# Side-chain changes in a minibinder for a TetR-family regulator

The site on this TetR-family transcriptional regulator from Methanomethylophilus alvi posed a problem of mixed chemistry. Its largely helical surface placed alanine, valine and proline among histidine, tyrosine and charged residues, so a binder had to cover nonpolar patches while accommodating polar groups. All structures and binding effects described here came from computation, and none was measured.

Target: MGRRPDPRTESTKMRIKKALLKYLCDSPFERITVKNICDSAGIDRGTFYTHYRNLSATLDEIIDEALEEEPSRRPYRCTLTDGQYNCPYGICDKVREHPEYGAVFFNESLTEKIIDRISSYSEAKYVASLTHQCDLSPEQARTLFLFQLNGCLAINRAAYRKGEKDWEETRDLVGGFIQGGLGRYKK

Starting binder, 67 residues: MEGFSLVDLAFILYDNGKGSIRTMERRLNQYSSEDADRILELLKKMSKESPEKFIELVQLASKLDAQ

The two are predicted to dock like this:
Amino acid sequence: MGRRPDPRTESTKMRIKKALLKYLCDSPFERITVKNICDSAGIDRGTFYTHYRNLSATLDEIIDEALEEEPSRRPYRCTLTDGQYNCPYGICDKVREHPEYGAVFFNESLTEKIIDRISSYSEAKYVASLTHQCDLSPEQARTLFLFQLNGCLAINRAAYRKGEKDWEETRDLVGGFIQGGLGRYKK
Amino acid sequence: MEGFSLVDLAFILYDNGKGSIRTMERRLNQYSSEDADRILELLKKMSKESPEKFIELVQLASKLDAQ
């Protein structure tokens, strides 16, 4: 046996995650099997189960990695305070730099899960930021959070399918729209 | 640390910045108000699984920063 992997080869977890992302491009999550992933990753089932309890655990790790890499130079963000649109969800920049994450964020079988996960990462900070800077209740801020989140997913999904030729113009357009709308409530 | 408001410190703490807890406590001891006492109480109970406490903390911090 190879007692140690080649240092330049991908880790087993990385191969499993890449295989899942590949299948998500063309299949609903519920139709993907551990066998599919193992065949694609070049491993047996026993090896898969040493790393993950099931495919949902693999998916959760991919989503968490995509959402946890948002950098911050100030402790909080709000489109009103920066003078430019800052996506509180990080999806736009992440998918642009790592197109493979589009397979997760824009797979329709995962929409509810993606919304729930983004909300768990971003809703509190979005609501806190808006109620700090605007004459909005927490409930009103949650309403705007859902509005903006669903809209951002829709435009990112459209941009992902057409390529990213006009993304900067689209981001500027949407950012201006959101900033203008929120501006009427600014304290 | 200079130029950080109480709201700034609240966001740093929420992102697991351990240094901000003591800094926020020192800042809050300069206040004599129910809002400051409530923030101190929230700091003990705050977690990412309790986002409503963070939201309340920021609202109170915002009020104190405006003074």
């Amino acid at each position: 046996m190879g007692r140690r992997p080649d240092p330049r080869t991908e880790s087993t977890k990385m191969r499993i995650k890449k295989a899942l992302l590949k299948y998500l491009c063309d299949s609903p999550f519920e139709r993907i099997t551990v066998k599919n992933i193992c065949d694609s990753a070049g491993i047996d089932r026993g090896t898969f189960y040493t790393h993950y309890r099931n495919l949902s655990a693999t998916l959760d790790e991919i989503i968490d990695e995509a959402l946890e890499e948002e950098p911050s130079r100030r402790p909080y963000r709000c489109t009103l305070t920066d003078g430019q649109y800052n996506c509180p969800y990080g999806i736009c920049d992440k998918v642009r730099e790592h197109p493979e994450y589009g397979a997760v964020f824009f797979n329709e079988s995962l929409t509810e899960k993606i919304i729930d996960r983004i909300s768990s990462y971003s809703e509190a900070k979005y609501v806190a930021s808006l109620t700090h800077q605007c004459d909005l209740s927490p409930e009103q801020a949650r309403t705007l959070f859902l509005f903006q989140l669903n809209g951002c997913l829709a435009i990112n999904r459209a941009a992902y399918r057409k390529g990213e030729k006009d993304w900067e113009e689209t981001r500027d357009l949407v950012g201006g729209f959101i900033q203008g709308g929120l501006g009427r409530y600014k304290k | 640390m200079e130029g950080f408001s109480l709201v700034d410190l609240a966001f740093i703490l929420y992102d697991n910045g351990k240094g901000s807890i003591r800094t926020m406590e020192r800042r809050l001891n300069q206040y004599s108000s129910e809002d400051a006492d409530r923030i101190l109480e929230l700091l003990k109970k705050m977690s990412k699984e309790s986002p409503e406490k963070f939201i309340e903390l920021v609202q109170l911090a915002s009020k104190l920063d405006a003074q």

In the starting model, the binder's first helix presented V7, D8, F11, Y14 and D15, and its second presented F54, I55, V58 and S62. Each mutant was made from, and compared with, the working design, meaning the most favorably ranked sequence up to that point.

## 1. F11->Y

F11->Y was predicted to be deleterious. In the binder's first helix, F11 had rested against target P75, Y76, K125, A128 and S129. The mutant could not be placed reliably on the target. Tyrosine adds only a hydroxyl, which may have been hard to fit or hydrate in these close surroundings.

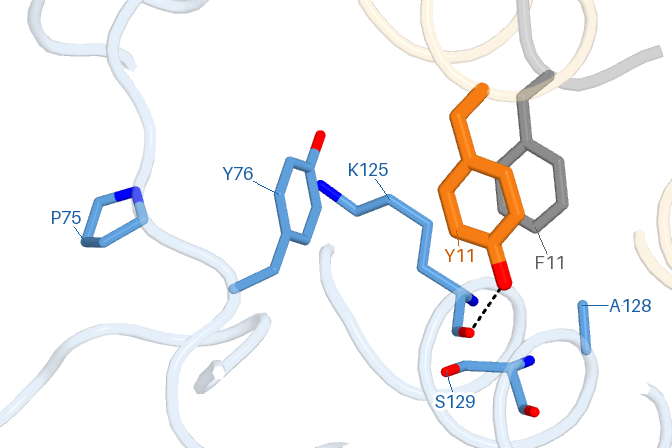
F11->Y beside target P75, Y76, K125, A128 and S129, with the old side chain in gray, the new one in orange and target residues in blue. Only one of the repeated predictions is pictured each time, with dashes for its possible hydrogen bonds; some don't hold up in repeat predictions, and the text doesn't count them.

## 2. V58->L

Predicted affinity fell sharply with V58->L. The binder's second-helix valine had sat against target A128, and no dependable complex emerged with leucine. Because alanine lets a partner helix approach closely, even one extra carbon may have crowded the contact.

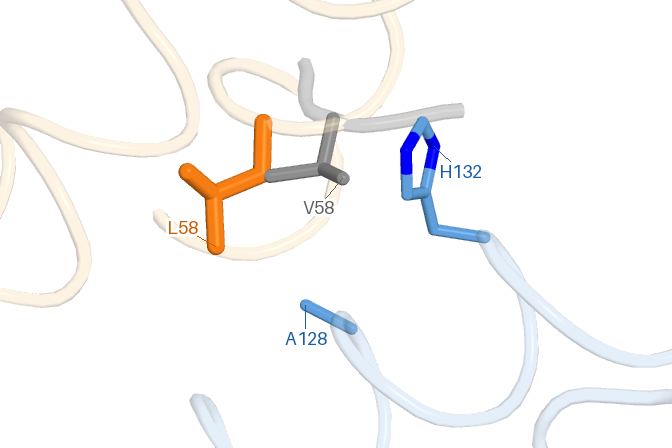
V58->L with target A128 and H132.

## 3. D15->N

D15->N lowered predicted affinity. Binder D15, in the first helix, had formed a salt bridge with target K125, whereas the mutant's placement was uncertain. Asparagine keeps roughly the same shape without the charge, suggesting that the ion pair mattered.

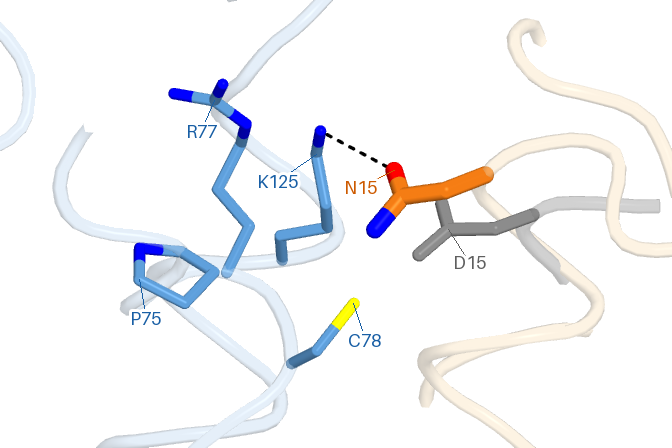
D15->N with target P75, R77, C78 and K125.

## 4. I12->Y/F54->Y/Q59->M

The combination I12->Y/F54->Y/Q59->M was predicted to be strongly deleterious. Binder F54 had covered target A124, K125 and A128, Q59 had grazed T131 and P138, and I12 had made no lasting target contact. The mutant lacked a well-defined binding mode. A hydroxyl at position 54 might have suited that alanine-rich patch poorly, but the changes could not be separated.

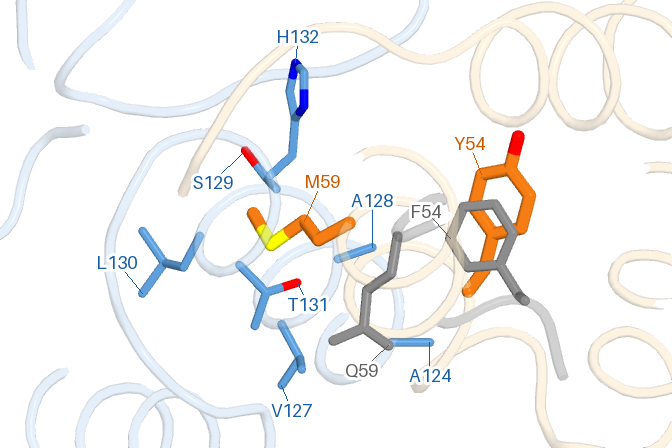
F54->Y and Q59->M laid onto the earlier design's pose, near target A124, V127, A128, T131 and H132.

## 5. Y14->W/F54->A/Q59->F

A large fall in predicted affinity accompanied Y14->W/F54->A/Q59->F. The changes enlarged the binder ring lying against target K125, removed the ring covering A124 and A128, and introduced another near T131 and P138. No reliable complex was obtained, and either crowding or lost nonpolar contact could have contributed.

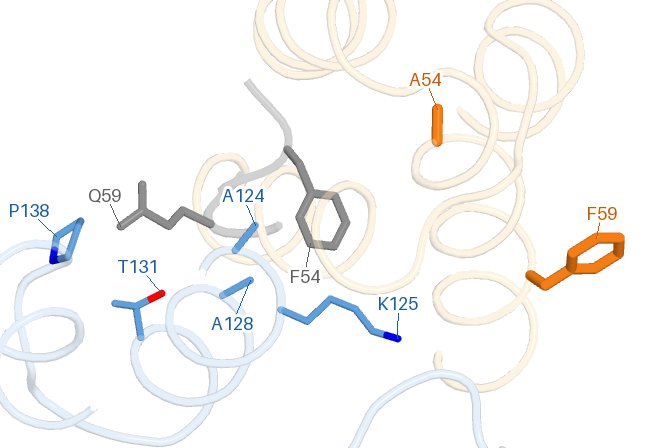
Q59->F and F54->A laid onto the earlier design's pose, near target A124, K125, A128, T131 and P138.

## 6. D8->L

D8->L was predicted to be deleterious. The binder's first-helix aspartate had paired with target R74, a salt bridge that leucine cannot form. With the mutant's position unresolved, the cause was unclear, although a nonpolar group may have been a poor neighbor for arginine.

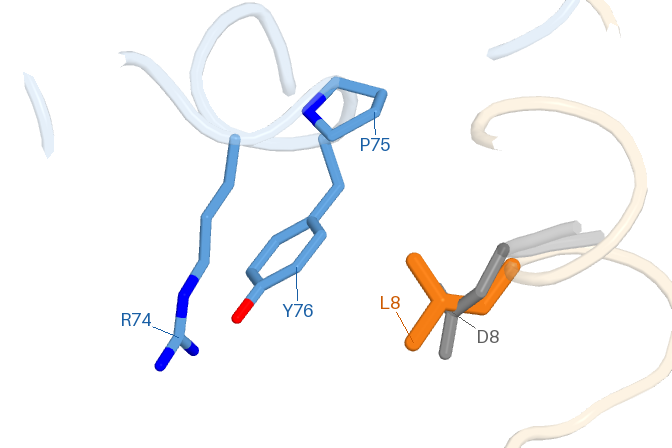
D8->L with target R74, P75 and Y76.

## 7. F54->V

With F54->V alone, predicted affinity fell steeply. The binder's phenylalanine had spanned target A124, K125 and A128, and the valine mutant found no convincing placement. Valine is also hydrophobic but is shorter and less favorable in helices, so the position probably depended on the ring's size and shape. The starting sequence remained the working design.

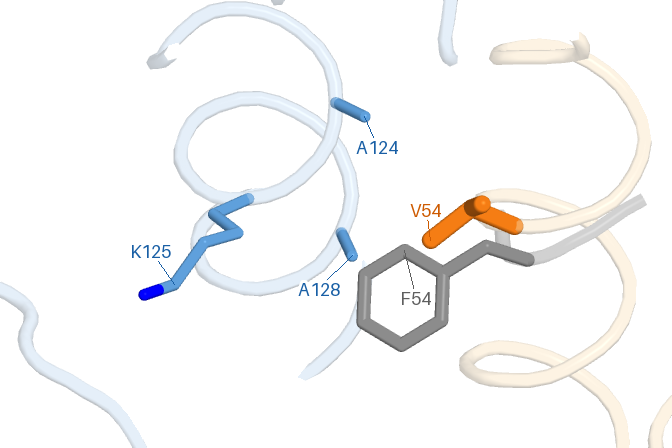
F54->V laid onto the earlier design's pose, with target A124, K125 and A128.

## 8. A36->S

A36->S was predicted to be beneficial and was carried forward. Neither residue at this position in the binder's second helix made persistent contact with the target. Elsewhere, binder I55 gained a contact with target P138. A subtle adjustment of the helix was possible, but the contacts did not explain how serine produced the gain.

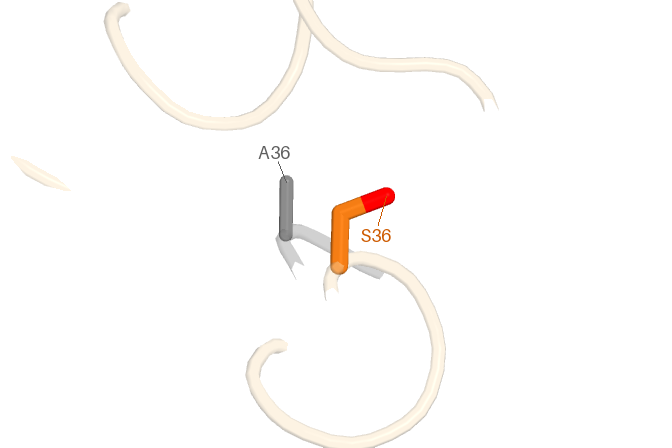
A36->S, with no target residue close enough to be drawn.

## 9. G19->R

Predicted affinity dropped markedly with G19->R. Binder G19, in the first helix, had no regular target partner, so the contacts offered no explanation for the mutant's uncertain placement. Glycine tolerates tight spaces and unusual backbone angles, and arginine may have disturbed the binder's own structure.

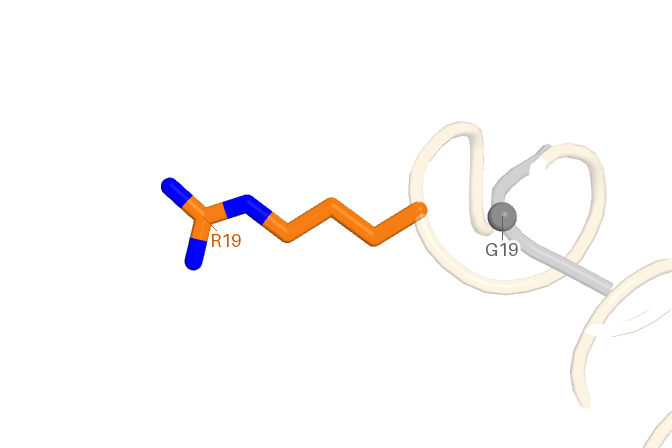
G19->R, with no target residue near enough to appear.

## 10. D8->E/S20->I/L60->V

D8->E/S20->I/L60->V was predicted to be highly deleterious. None of these binder residues held a consistent target contact in the working design, including D8, which had earlier paired with R74. The mutant gave no trustworthy complex, and the contacts left this unexplained. Isoleucine and valine branch close to the backbone and might have unsettled the helices.

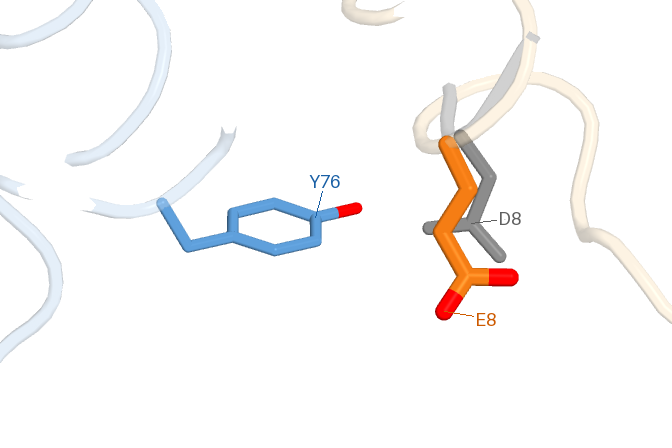
D8->E with target Y76.

## 11. D15->W/P51->L/E52->D

For D15->W/P51->L/E52->D, predicted affinity fell substantially. Binder D15 had paired with target K125, while in the second helix P51 had only brushed A124 and E52 had no stable target contact. The mutant's binding mode was undetermined. Loss of the salt bridge was a plausible contributor, consistent with D15->N, though the other changes may have added to it.

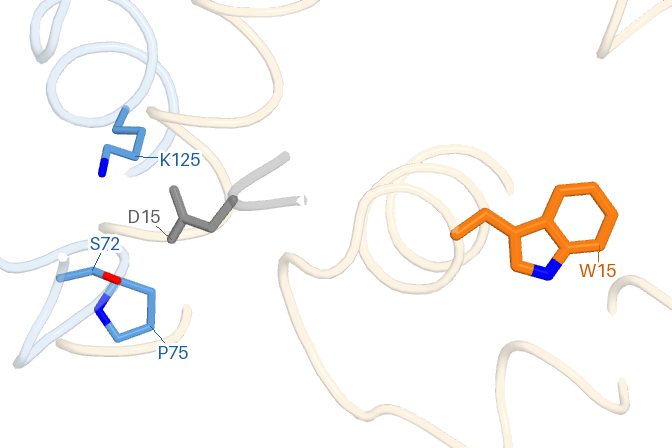
D15->W laid onto the earlier design's pose, with target S72, P75 and K125.

## 12. F54->Y/I55->T/S62->L

F54->Y/I55->T/S62->L was predicted to be strongly deleterious, and no clear complex formed in the model. Tyrosine and threonine put hydroxyls where binder F54 had met target A124, K125 and A128 and where I55 had met V127 and P138. Leucine removed the hydroxyl of S62, which had hydrogen-bonded to target H132. Polarity may have been mismatched at any of these positions.

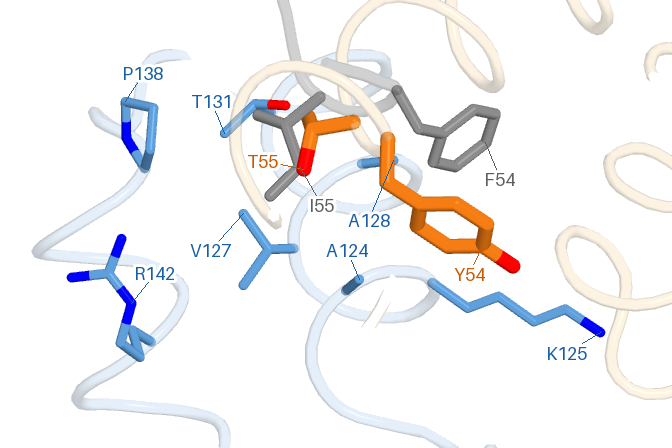
I55->T and F54->Y near target A124, K125, V127, A128 and P138.

## 13. P51->E

Predicted affinity rose with P51->E, and this mutant became the working design. Where proline had only skimmed target A124, glutamate lay against it, and the binder shifted on the target. Binder K18 gained a hydrogen bond to the backbone of target S120, R22 met Y121, and R26 met E61, while S62 lost its close packing with H132. No salt bridge was seen for the glutamate, so the benefit may have come from the repositioning.

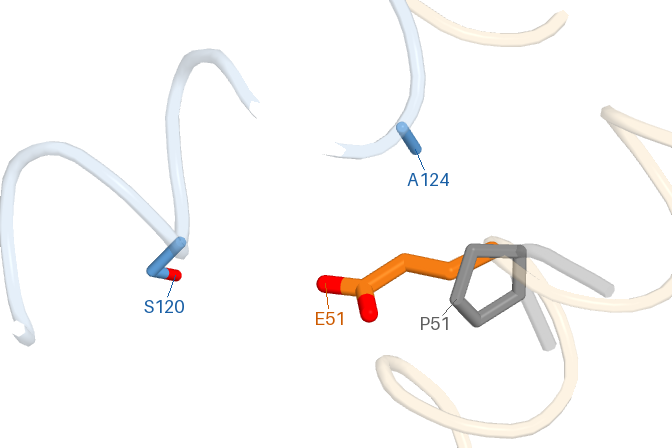
P51->E with target S120 and A124.

## 14. F11->L/R26->Q/Y31->W

F11->L/R26->Q/Y31->W caused a large drop in predicted affinity. Binder F11 had contacted target Y76, K125, A128 and S129, R26 had touched E61 and formed a salt bridge with E68, and loop residue Y31 had lightly brushed R53. The mutant could not be positioned with confidence. It lacked both an interface ring and a charge partner, and no single change could be blamed.

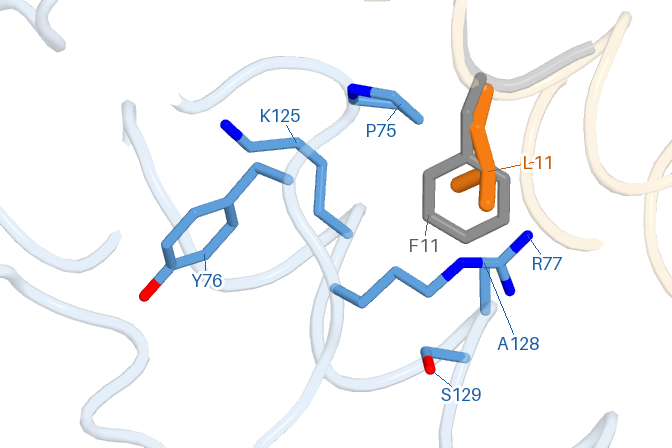
F11->L near target Y76, R77, K125, A128 and S129.

## 15. K18->Q/E51->D/Q59->M

K18->Q/E51->D/Q59->M was predicted to be beneficial, and all three changes entered the working design. Binder M59 settled against target P138, which glutamine had only grazed, and D51 kept the contact with A124. Q18 gave up the hydrogen bond to the target's S120 backbone, and binder R26 lost its contact with E61. Methionine's flexible, nonpolar chain plausibly suited the proline ring, but its effect was not isolated, and it had also appeared in the unfavorable mutant 4.

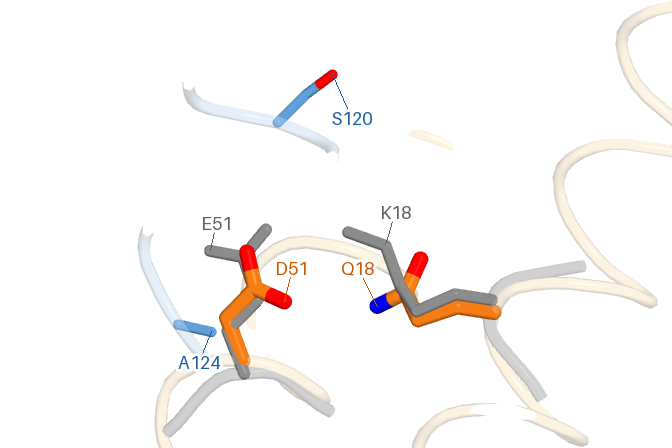
E51->D and K18->Q with target S120 and A124.

## 16. R22->W

Predicted affinity fell sharply with R22->W. Like the arginine it replaced in the binder's first helix, tryptophan lay against target Y121. Binder F11 gained a contact with target Y76, while Y14 lost one with A124. This modest exchange did not account for so large an effect, though arginine's charge or flexibility may have suited the site better.

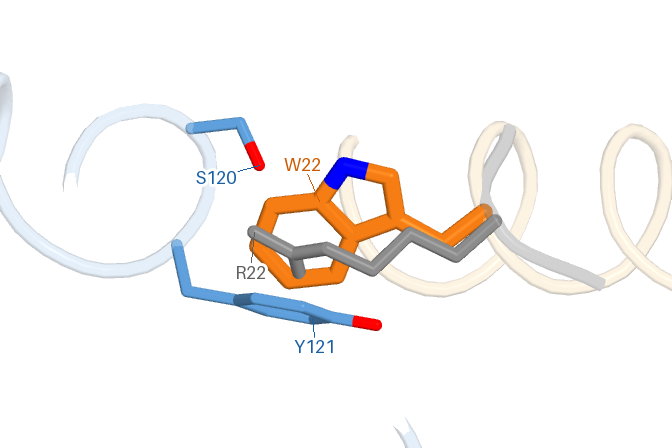
R22->W with target S120 and Y121.

## 17. S32->F

S32->F was predicted to be severely deleterious. The serine, in the loop between the binder's helices, had made only a glancing contact with target R53, and the mutant had no dependable placement. A bulky ring may have distorted the loop or obstructed its approach.

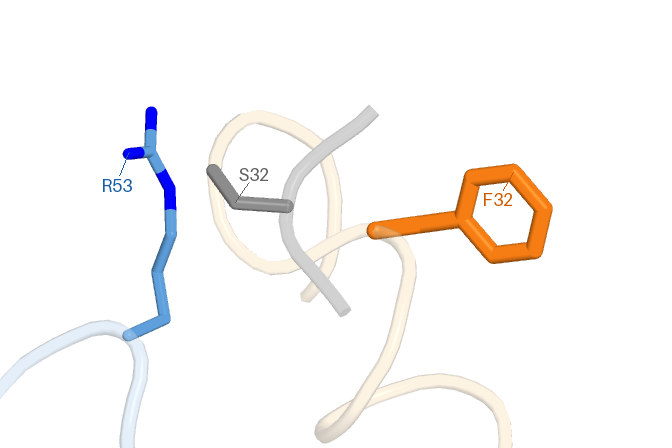
S32->F with target R53.

## Final design and requirements of the site

Mutant 15 was the best design overall, with predicted affinity far above the start and a confidently modelled interface. It carried K18->Q/A36->S/P51->D/Q59->M.

Final binder: MEGFSLVDLAFILYDNGQGSIRTMERRLNQYSSEDSDRILELLKKMSKESDEKFIELVMLASKLDAQ

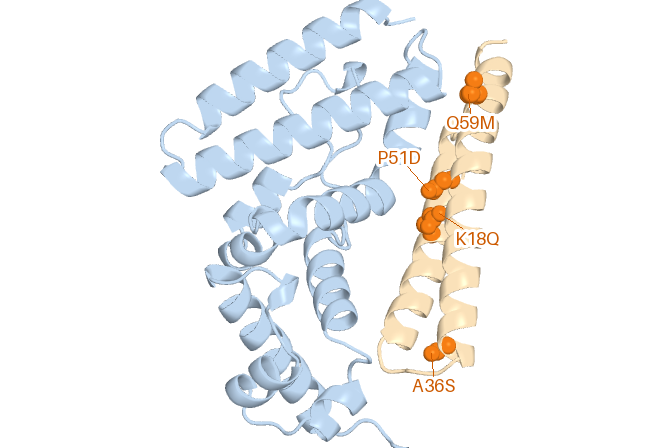
The whole final complex, with the target in pale blue, the binder in pale orange and side chains that differ from the start as orange spheres.

The predictions favored a closely fitted nonpolar center over target A124, K125 and A128, with phenylalanine at binder positions 11 and 54 and a compact valine at 58. Binder Y14, I55 and M59 extended this surface, the last two reaching target P138. Around it, the models favored a negative charge at binder 15 for target K125, an acidic residue at 51 beside A124, and arginine at 22 against Y121. Binder V7 and the hydrogen-bonding S62 met target H132, while the backbones of binder L28 and N29 hydrogen-bonded to target R53, although these contacts were not tested individually. Serine at binder 36 was favored without touching the target.

The predictions argued against adding a hydroxyl at binder 11, shrinking 54, enlarging 58, neutralizing 15 or placing leucine at 8. They also disfavored arginine at 19, tryptophan at 22 and phenylalanine at 32, so added bulk was costly even outside the nonpolar center.